The target is a rhodanese domain-containing protein from Bacteroidota, and the sequence here may be just one domain of it. The binder is a nanobody. All structures and binding outcomes below are computed predictions, not measurements.

Target: MISTTFLSVKSQDNNSYDQLLQTYYKGTVELIKPAQLNHELETDSSIIILDTREKNEYKVSRLKNAIYAGYDNFNIKKFKNLPKDSKIVVYCSIGARSENIGEKLNSKGFNNVYNLYGGIFEWKNLGYPVYDSNSAETENVHVYSKEWGVWLEKGNKIYDK

Starting nanobody: QVQLVESGGGLVQAGGSLRLSCTASGYLSDFDTVAWYRQAPGKERELVAAIFGERVTAYADSVKGRFTISRDNTKNTVSLQMDSLKPEDTAVYYCNAGKNKPYSSGSTSFWGQGTQVTVSS

Modelled complex:
Amino acid sequence: MISTTFLSVKSQDNNSYDQLLQTYYKGTVELIKPAQLNHELETDSSIIILDTREKNEYKVSRLKNAIYAGYDNFNIKKFKNLPKDSKIVVYCSIGARSENIGEKLNSKGFNNVYNLYGGIFEWKNLGYPVYDSNSAETENVHVYSKEWGVWLEKGNKIYDK
Amino acid sequence: QVQLVESGGGLVQAGGSLRLSCTASGYLSDFDTVAWYRQAPGKERELVAAIFGERVTAYADSVKGRFTISRDNTKNTVSLQMDSLKPEDTAVYYCNAGKNKPYSSGSTSFWGQGTQVTVSS
């Protein structure tokens, strides 16, 4: 009862992007908020971060130490030797593609898989750093188009053409 | 190839209203993102409004509160209702429909030919 009231108020305060995400999320993979992931990364270097975007998006920028996993060319066999309880965080631009990859990992017995809520867009909007191909901090984030770029509130928007 | 057709442009006095429509040679419901852009002479094309899926919308600050984008799948249209029109709204208005990269692979989008909107003082 009280939590329902708080959820309604919070939805109104951050309405449009949360509404967008609810349109695309199936709810099949546990979520991790950017603030919690950022906090955990301070003390846990064993967390595996998988970038489930396309290569050209990854080349623009990524979370620190993120491993390119891809979406269309995702190869689950690359991870067959990882312990099934490895903490794995998957992400994409907004979290929709990465939810599908998280499902594939779960189906292969991984039991500690999380989807980054709001993807790299929310990560950057909260002010957390992203890195280029030279491991240098950058403000650049791939956003596809001007209409999709409205959801990135901070950083430099890199458009597809 | 998908072709988009805009309609509903014309000449209107300041303070007036117009309703633009966009339809496609296929179904607009196959495109998750439909947007209206505009371009005035000598200016860059700018985003006016977008609809993501059925109901999530975004607007340029200059039109917020005056323009409304909506989707009607039964008519195969995406519309832009433009109220309280000002002379600075004068432009060619373009429809753009796209398949969305943030939840799928690949990106394609298509542009219409545009429709002229002229707002006289």
């Amino acid at each position: 009862m009280i939590s329902t009231t708080f959820l309604s108020v919070k939805s109104q305060d951050n309405n449009s992007y949360d509404q967008l995400l609810q349109t695309y999320y199936k709810g099949t993979v546990e979520l991790i908020k950017p603030a919690q992931l950022n906090h955990e990364l301070e003390t846990d270097s064993s967390i595996i971060i998988l970038d489930t975007r396309e290569k050209n998006e990854y080349k623009v920028s990524r979370l620190k130490n993120a491993i390119y996993a891809g979406y269309d060319n995702f190869n689950i066999k690359k991870f067959k030797n990882l312990p099934k309880d490895s903490k794995i965080v998957v992400y994409c631009s907004i979290g929709a593609r990465s939810e599908n990859i998280g499902e594939k990992l779960n189906s292969k017995g991984f039991n500690n898989v999380y989807n980054l809520y709001g993807g790299i867009f929310e990560w950057k909007n909260l002010g957390y750093p992203v890195y280029d191909s030279n491991s240098a901090e950058t403000e650049n984030v791939h956003v596809y188009s001007k209409e999709w770029g409205v959801w990135l509130e901070k950083g430099n928007k890199i458009y597809d053409k | 190839q998908v072709q988009l057709v805009e309609s509903g442009g014309g000449l209107v006095q300041a303070g007036g209203s117009l309703r633009l429509s966009c339809t496609a040679s296929g179904y607009l419901s196959d495109f998750d993102t439909v947007a209206w852009y505009r371009q005035a002479p000598g200016k860059e094309r700018e985003l006016v409004a977008a609809i993501f899926g059925e109901r999530v919308t975004a607007y340029a600050d200059s039109v917020k509160g005056r323009f409304t984008i909506s989707r009607d799948n039964t008519k195969n249209t995406v519309s832009l209702q433009m109220d309280s029109l000002k002379p600075e709204d004068t432009a060619v208005y373009y429809c753009n429909a796209g398949k969305n990269k943030p939840y799928s692979s690949g990106s394609t989008s298509f542009w219409g030919q545009g429709t002229q909107v002229t707002v006289s003082s």

Numbering runs sequentially along each chain, not by an antibody scheme. The site combines hydrophobic and aromatic target residues, including L20, Y24, Y144, W148 and W151, with charged ones such as D72, R97 and E147. The nanobody meets it with its framework and its binding loops, CDR1, CDR2 and CDR3. Every swap is made in the nanobody, and each trial is compared with the running best, initially the starting design.

## Trial 1: P102→M

In CDR3, P102 rests against target I94, Y144 and W148, and its backbone hydrogen bonds to R97. With methionine, the modelled interface is essentially unchanged, so the starting design stays. M102 keeps that packing and adds target S93 but loses the R97 bond, perhaps an even trade.

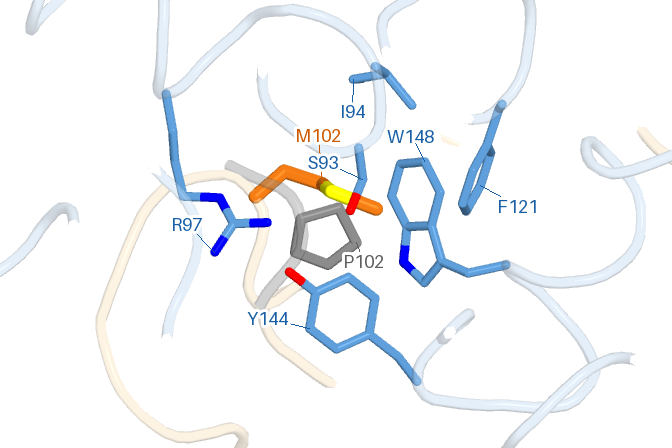
P102→M, with the old side chain in gray, the new one in orange, and target residues including I94, R97 and W148 in blue. In every panel, a dashed line is a polar contact in that particular model; some don't hold up in repeat predictions, and the text doesn't count them.

## Trial 2: P102→F

The same proline, beside target I94, Y144 and W148, becomes phenylalanine. Predicted affinity holds steady, and the swap is not kept. The ring adds packing against target S93 and R97, but lost hydrogen bonds to R97 and Y24 may offset it.

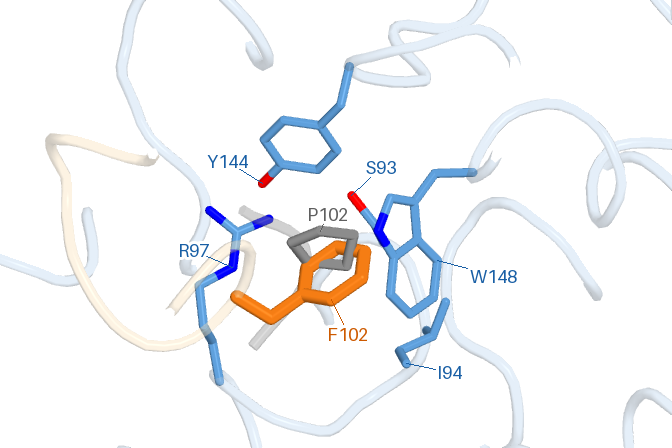
P102→F among target S93, I94, R97, Y144 and W148.

## Trial 3: A35→K/F52→I/N100→K

A35 in CDR1 grazes target E147, while F52 in CDR2 sits against L20, E147, W148 and W151. The binder's N100, in CDR3, touches target W148 and hydrogen bonds to Y24. Together these swaps are expected to reduce affinity sharply. No reliable bound arrangement emerges, so there are no new contacts to read, and no single swap can be blamed.

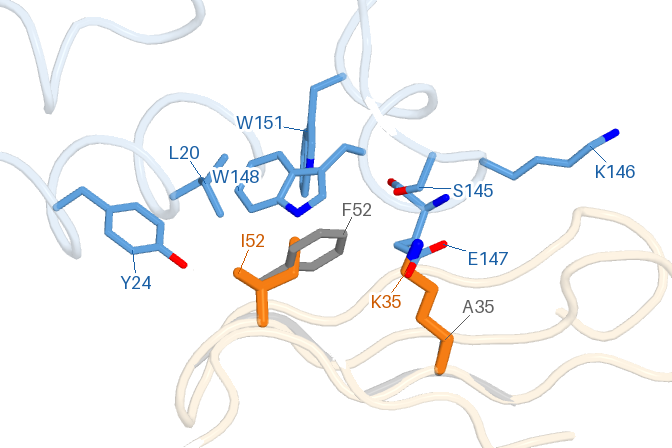
F52→I and A35→K, overlaid on the earlier pose near target L20, E147 and W148.

## Trial 4: F52→P/P102→E/S107→R

F52 and P102 both contact target W148, and S107 in CDR3 only brushes D160. The modelled interface deteriorates severely, leaving the nanobody's placement uncertain. Losing an aromatic ring and putting a charge near target I94 are both plausible costs, but this trial cannot separate them.

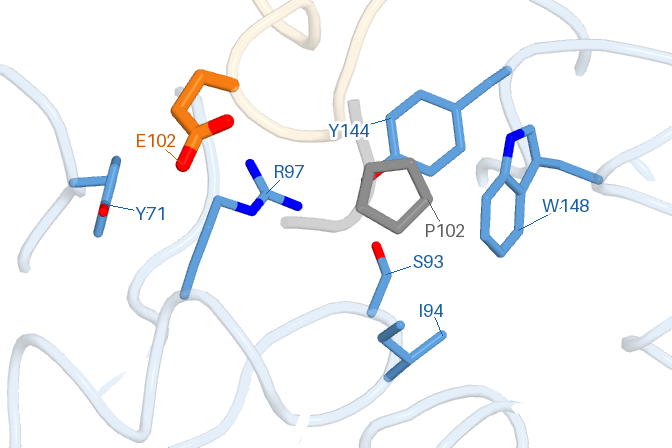
P102→E, overlaid on the earlier pose near target I94, R97 and Y144.

## Trial 5: A50→G

A50 in CDR2 makes only glancing contact with target E147. Removing its methyl group is expected to reduce affinity greatly. G50 has no consistent target contact, and binder P102 loses target I94. These small changes hardly explain so large an effect, though glycine may loosen the base of CDR2.

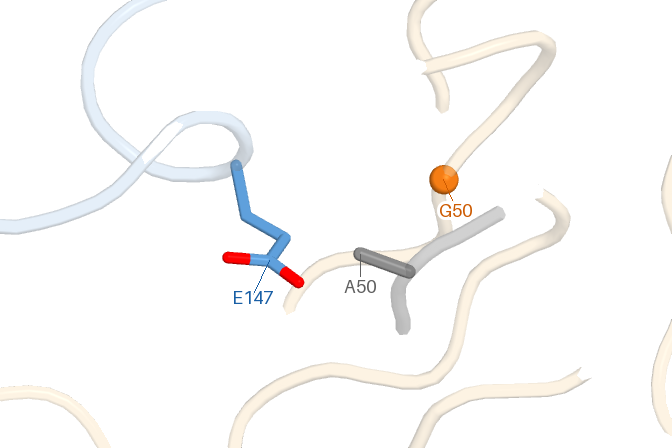
A50→G beside target E147.

## Trial 6: P102→Y/Y103→Q/G106→R

In CDR3, P102 lies against target I94, Y144 and W148, Y103 touches Y24 and A96, and G106 has no stable partner. The modelled interface improves, and all three swaps enter the running best.

Y102 now meets target Y71, A96 and R97, retaining the backbone bond to R97. Q103 takes over the packing against target Y144 and W148 and makes backbone hydrogen bonds to R97 and Y144. R106 forms a salt bridge with target D72. The rearranged loop and the charge pair may both help, but the credit belongs to the set.

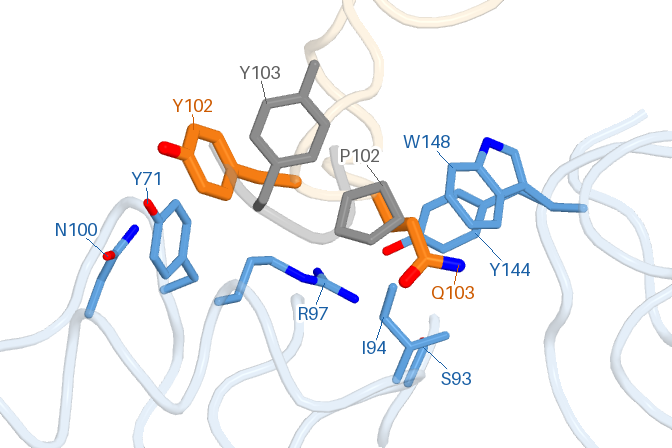
P102→Y and Y103→Q near target Y71, R97, Y144 and W148, with the old binder overlaid on the new pose.

## Trial 7: T33→L/F52→W/A58→H

T33 in CDR1 touches target E147. In CDR2, F52 occupies the patch around target L20 and W151, and A58 meets N14 and V150. Expected affinity stays about level, and the running best stands.

In a shifted pose, L33 adds target W148, W52 adds Y24 and V150, and H58 keeps V150. Binder V56 and T57 lose their hold on target N15, which may cancel the extra packing.

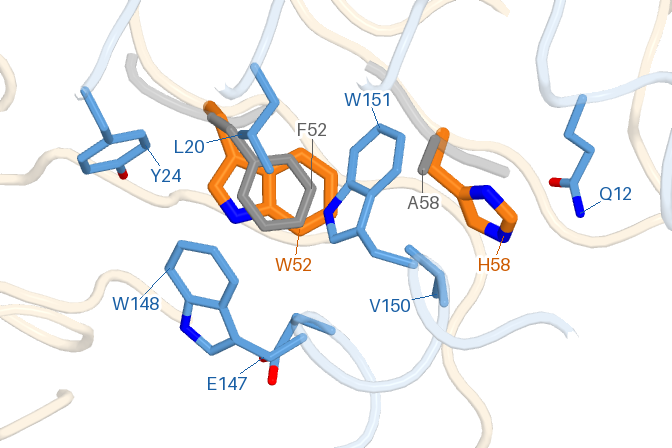
F52→W and A58→H with target L20, Y24, V150 and W151.

## Trial 8: F52→N

This time F52 changes alone, replacing the ring that contacts target L20, E147, W148 and W151. The modelled interface deteriorates drastically, with no dependable pose. A small polar amide is probably a poor substitute on this largely hydrophobic patch.

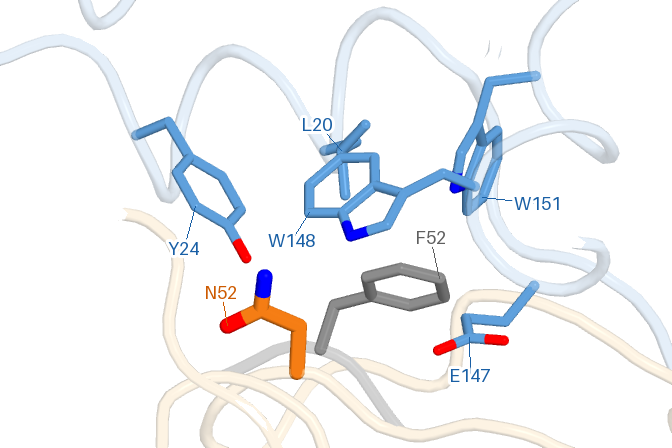
F52→N, overlaid on the earlier pose near target L20, W148 and W151.

## Trial 9: Y102→W

Y102 lies against target Y71, A96 and R97, with a backbone bond to R97. Tryptophan here is expected to reduce affinity substantially. Of those partners, W102 retains only A96, and the pose moves. The bulkier double ring may not fit where tyrosine does.

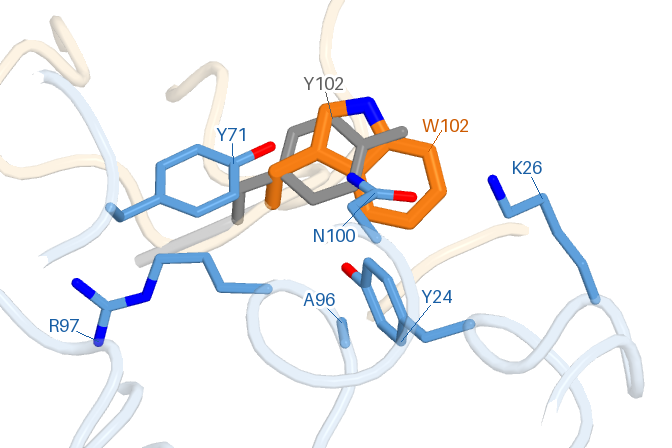
Y102→W near target Y71, A96 and R97.

## Trial 10: Y59→F

Y59 in CDR2 touches target Q12 and D13 and makes a backbone hydrogen bond to N14. Dropping its hydroxyl leaves predicted affinity much the same, so tyrosine stays. F59 has no persistent target contact, and the binder's contacts with target N15 go as packing on K146 and Q19 appears. This suggests that the hold on the target's Q12 to N15 stretch is replaceable.

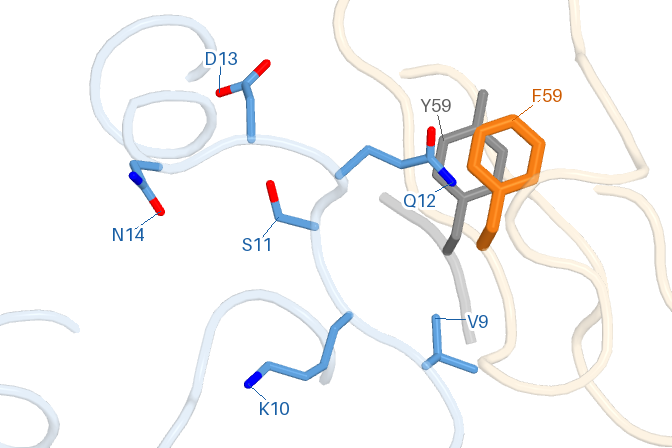
Y59→F beside target Q12, D13 and N14.

## Trial 11: F52→S

Serine replaces the ring nestled against target L20, E147, W148 and W151. The swap is expected to reduce affinity steeply, and the complex cannot be modelled with confidence. As with asparagine, a small polar side chain likely leaves the hydrophobic patch poorly covered.

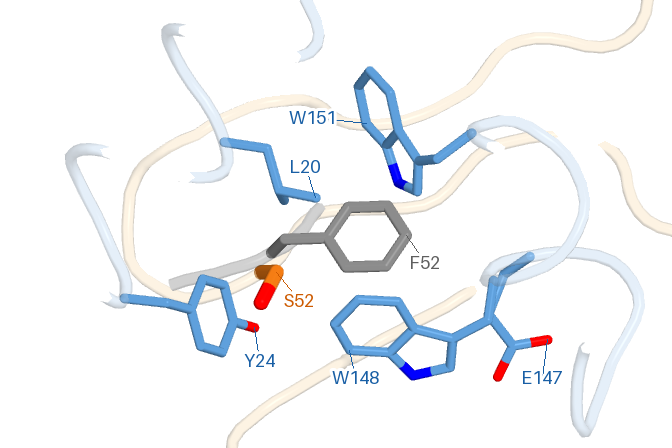
F52→S, overlaid on the earlier pose near target L20, W148 and W151.

## Trial 12: S104→T

S104 in CDR3 hydrogen bonds to target D72, and threonine adds a methyl group while keeping a hydroxyl. This is expected to enhance affinity, and T104 joins the running best.

Packing against target Y71 and D72 replaces the hydrogen bond. Elsewhere, binder T33, Y37 and A58 gain contact with target W148, K146 and W151 respectively, though hydrogen bonds to Y24 and Y144 are lost. The branched side chain may seat the loop more snugly.

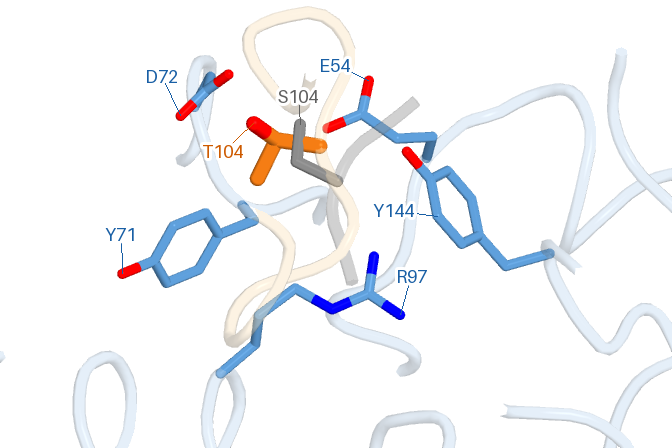
S104→T with target Y71, D72 and R97.

## Trial 13: D32→R

D32 in CDR1 now only skims target Y24. When its charge is reversed, the modelled interface deteriorates markedly. R32 lies against target Y24 and hydrogen bonds to the T23 backbone, but the pose shifts, parting binder T33 from target W148 and binder A58 from W151. The local gains seem to cost a better fit elsewhere.

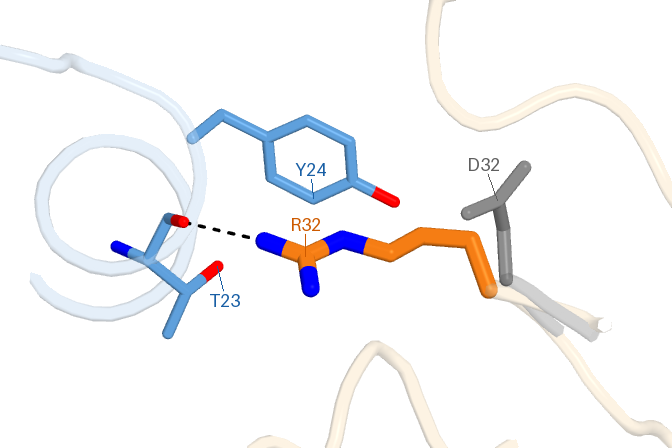
D32→R beside target T23 and Y24.

## Trial 14: N100→D

The binder's N100 touches target W148 and hydrogen bonds to it. With the similarly shaped but negatively charged aspartate, the modelled interface improves, and the swap is carried forward.

D100 keeps those interactions, adds a backbone hydrogen bond to target W148 and reaches Y144. The pose adjusts, bringing binder A35 and Y37 against target E147 and F52 against V150, while some other CDR2 contacts lapse. A closer grip around W148, whose ring NH can donate to a carboxylate, is a plausible reason.

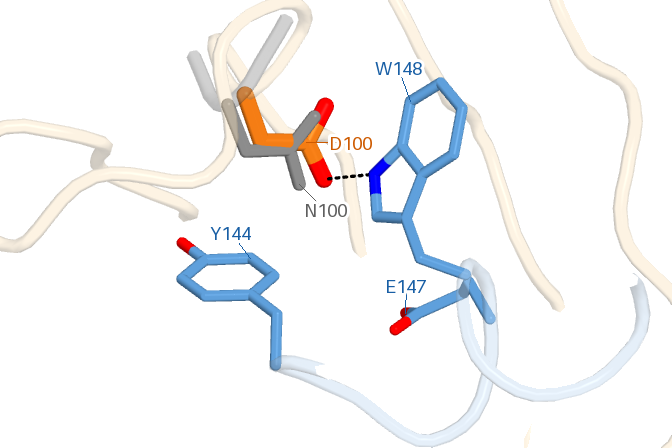
N100→D with target Y144, E147 and W148.

## Trial 15: Q103→Y

Q103 sits against target Y144 and W148, and this swap restores the starting residue. It is expected to reduce affinity considerably. Y103 contacts target Y24 instead, the pose shifts, and binder Y102 loses a hydrogen bond to the target's N100. In the remodelled loop, tyrosine apparently cannot fill glutamine's place.

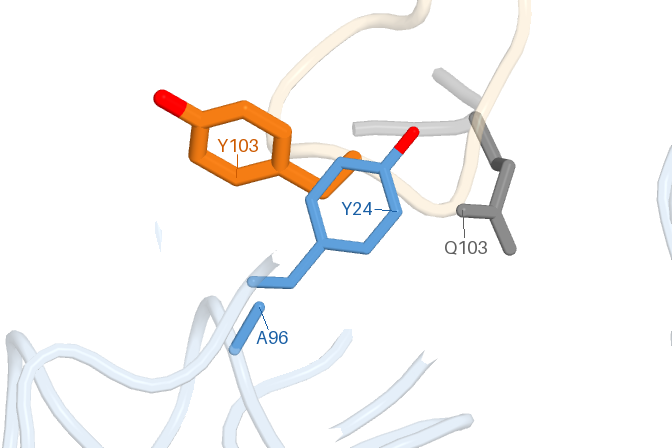
Q103→Y near target Y24 and A96, with the old binder overlaid on the new pose.

## Trial 16: Y102→R/S105→A/R106→S

Along CDR3, Y102 engages target A96, R97 and N100, S105 hydrogen bonds to E54, and R106 pairs with D72. The modelled interface deteriorates heavily.

In an altered pose, R102 forms a salt bridge with target E99 but lies close to the like-charged K26. A105 merely touches target E54, and S106 just grazes Y144. Charge repulsion and the lost bonds to target E54, D72 and R97 could all contribute.

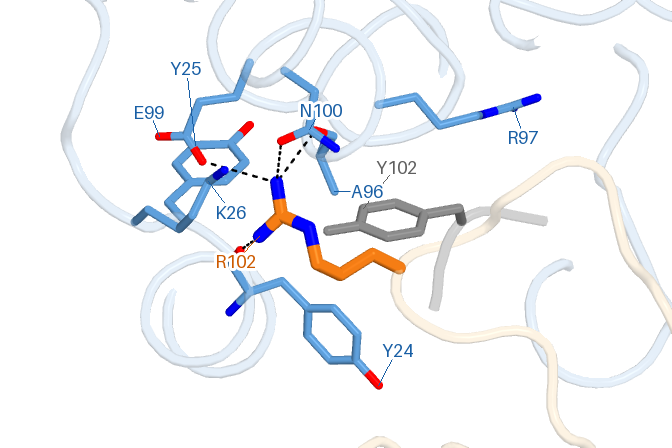
Y102→R among target Y24, K26, A96 and E99.

## Trial 17: K101→W

K101 in CDR3 leans on target Y24. Putting tryptophan there is expected to reduce affinity by a wide margin. W101 reaches target S93, I94, R97, Y144 and W148, but the nanobody moves, and its D32, T33 and Y37 lose contacts with target Y24, W148 and K146 respectively. The ring probably claims its space at the expense of the wider interface.

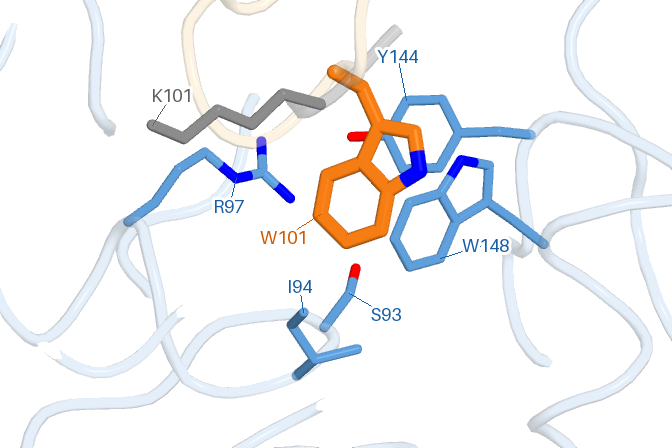
K101→W near target I94, R97, Y144 and W148, with the old binder overlaid on the new pose.

## Trial 18: D32→E/Y102→L/S105→R

D32 makes a backbone hydrogen bond to target Y24, Y102 meets target A96, R97 and N100, and S105 bonds to E54. With all three replaced, the modelled interface deteriorates sharply.

E32 bonds to target Y24, L102 keeps A96 and the R97 backbone bond, and R105 leaves E54 for a backbone bond to Y144. The pose changes and binder D100 loses side-chain bonding and packing with target W148. That may be the main cost, though it cannot be traced to one swap.

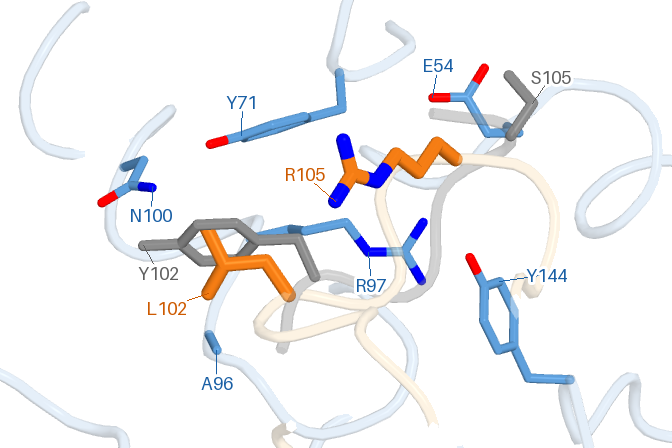
Y102→L and S105→R with target E54, A96, R97 and Y144.

## What this target wants

The overall best is the design from trial 14. Its accumulated swaps, N100→D/P102→Y/Y103→Q/S104→T/G106→R, all lie in CDR3 and together are expected to enhance affinity greatly over the start.

Final nanobody: QVQLVESGGGLVQAGGSLRLSCTASGYLSDFDTVAWYRQAPGKERELVAAIFGERVTAYADSVKGRFTISRDNTKNTVSLQMDSLKPEDTAVYYCNAGKDKYQTSRSTSFWGQGTQVTVSS

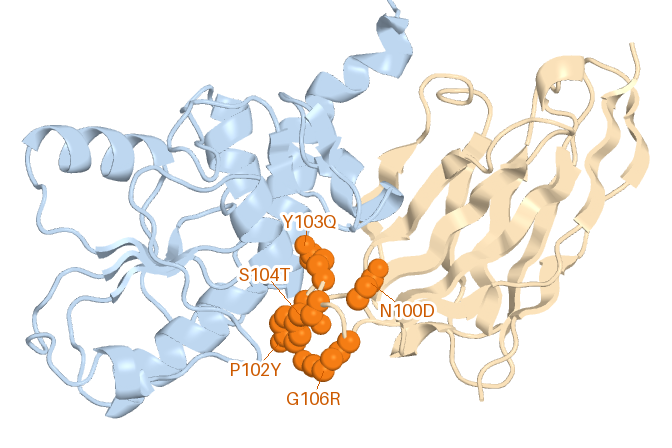
The whole final complex, with the target in pale blue, the binder in pale orange and the side chains that differ from the start as orange spheres.

The predictions favor an aromatic ring at binder position 52, covering target L20, W148, V150 and W151. Phenylalanine serves, tryptophan is tolerated alongside other swaps, and small polar residues fare badly. Nearby, binder V56 and A58 extend the hydrophobic contact, and framework Y37 hydrogen bonds to target E147.

In CDR3, they favor aspartate at 100 and glutamine at 103 against target Y144 and W148, tyrosine at 102 against A96 and R97, and threonine at 104 against Y71. Serine at 105 and arginine at 106 complement the target's acidic E54 and D72, although neither is tested alone.

The models argue against tryptophan at 101 or 102, a return to tyrosine at 103, arginine at 32 and glycine at 50. Larger side chains often find new contacts while shifting the nanobody away from existing ones, so the favored residue is the one that suits the whole interface.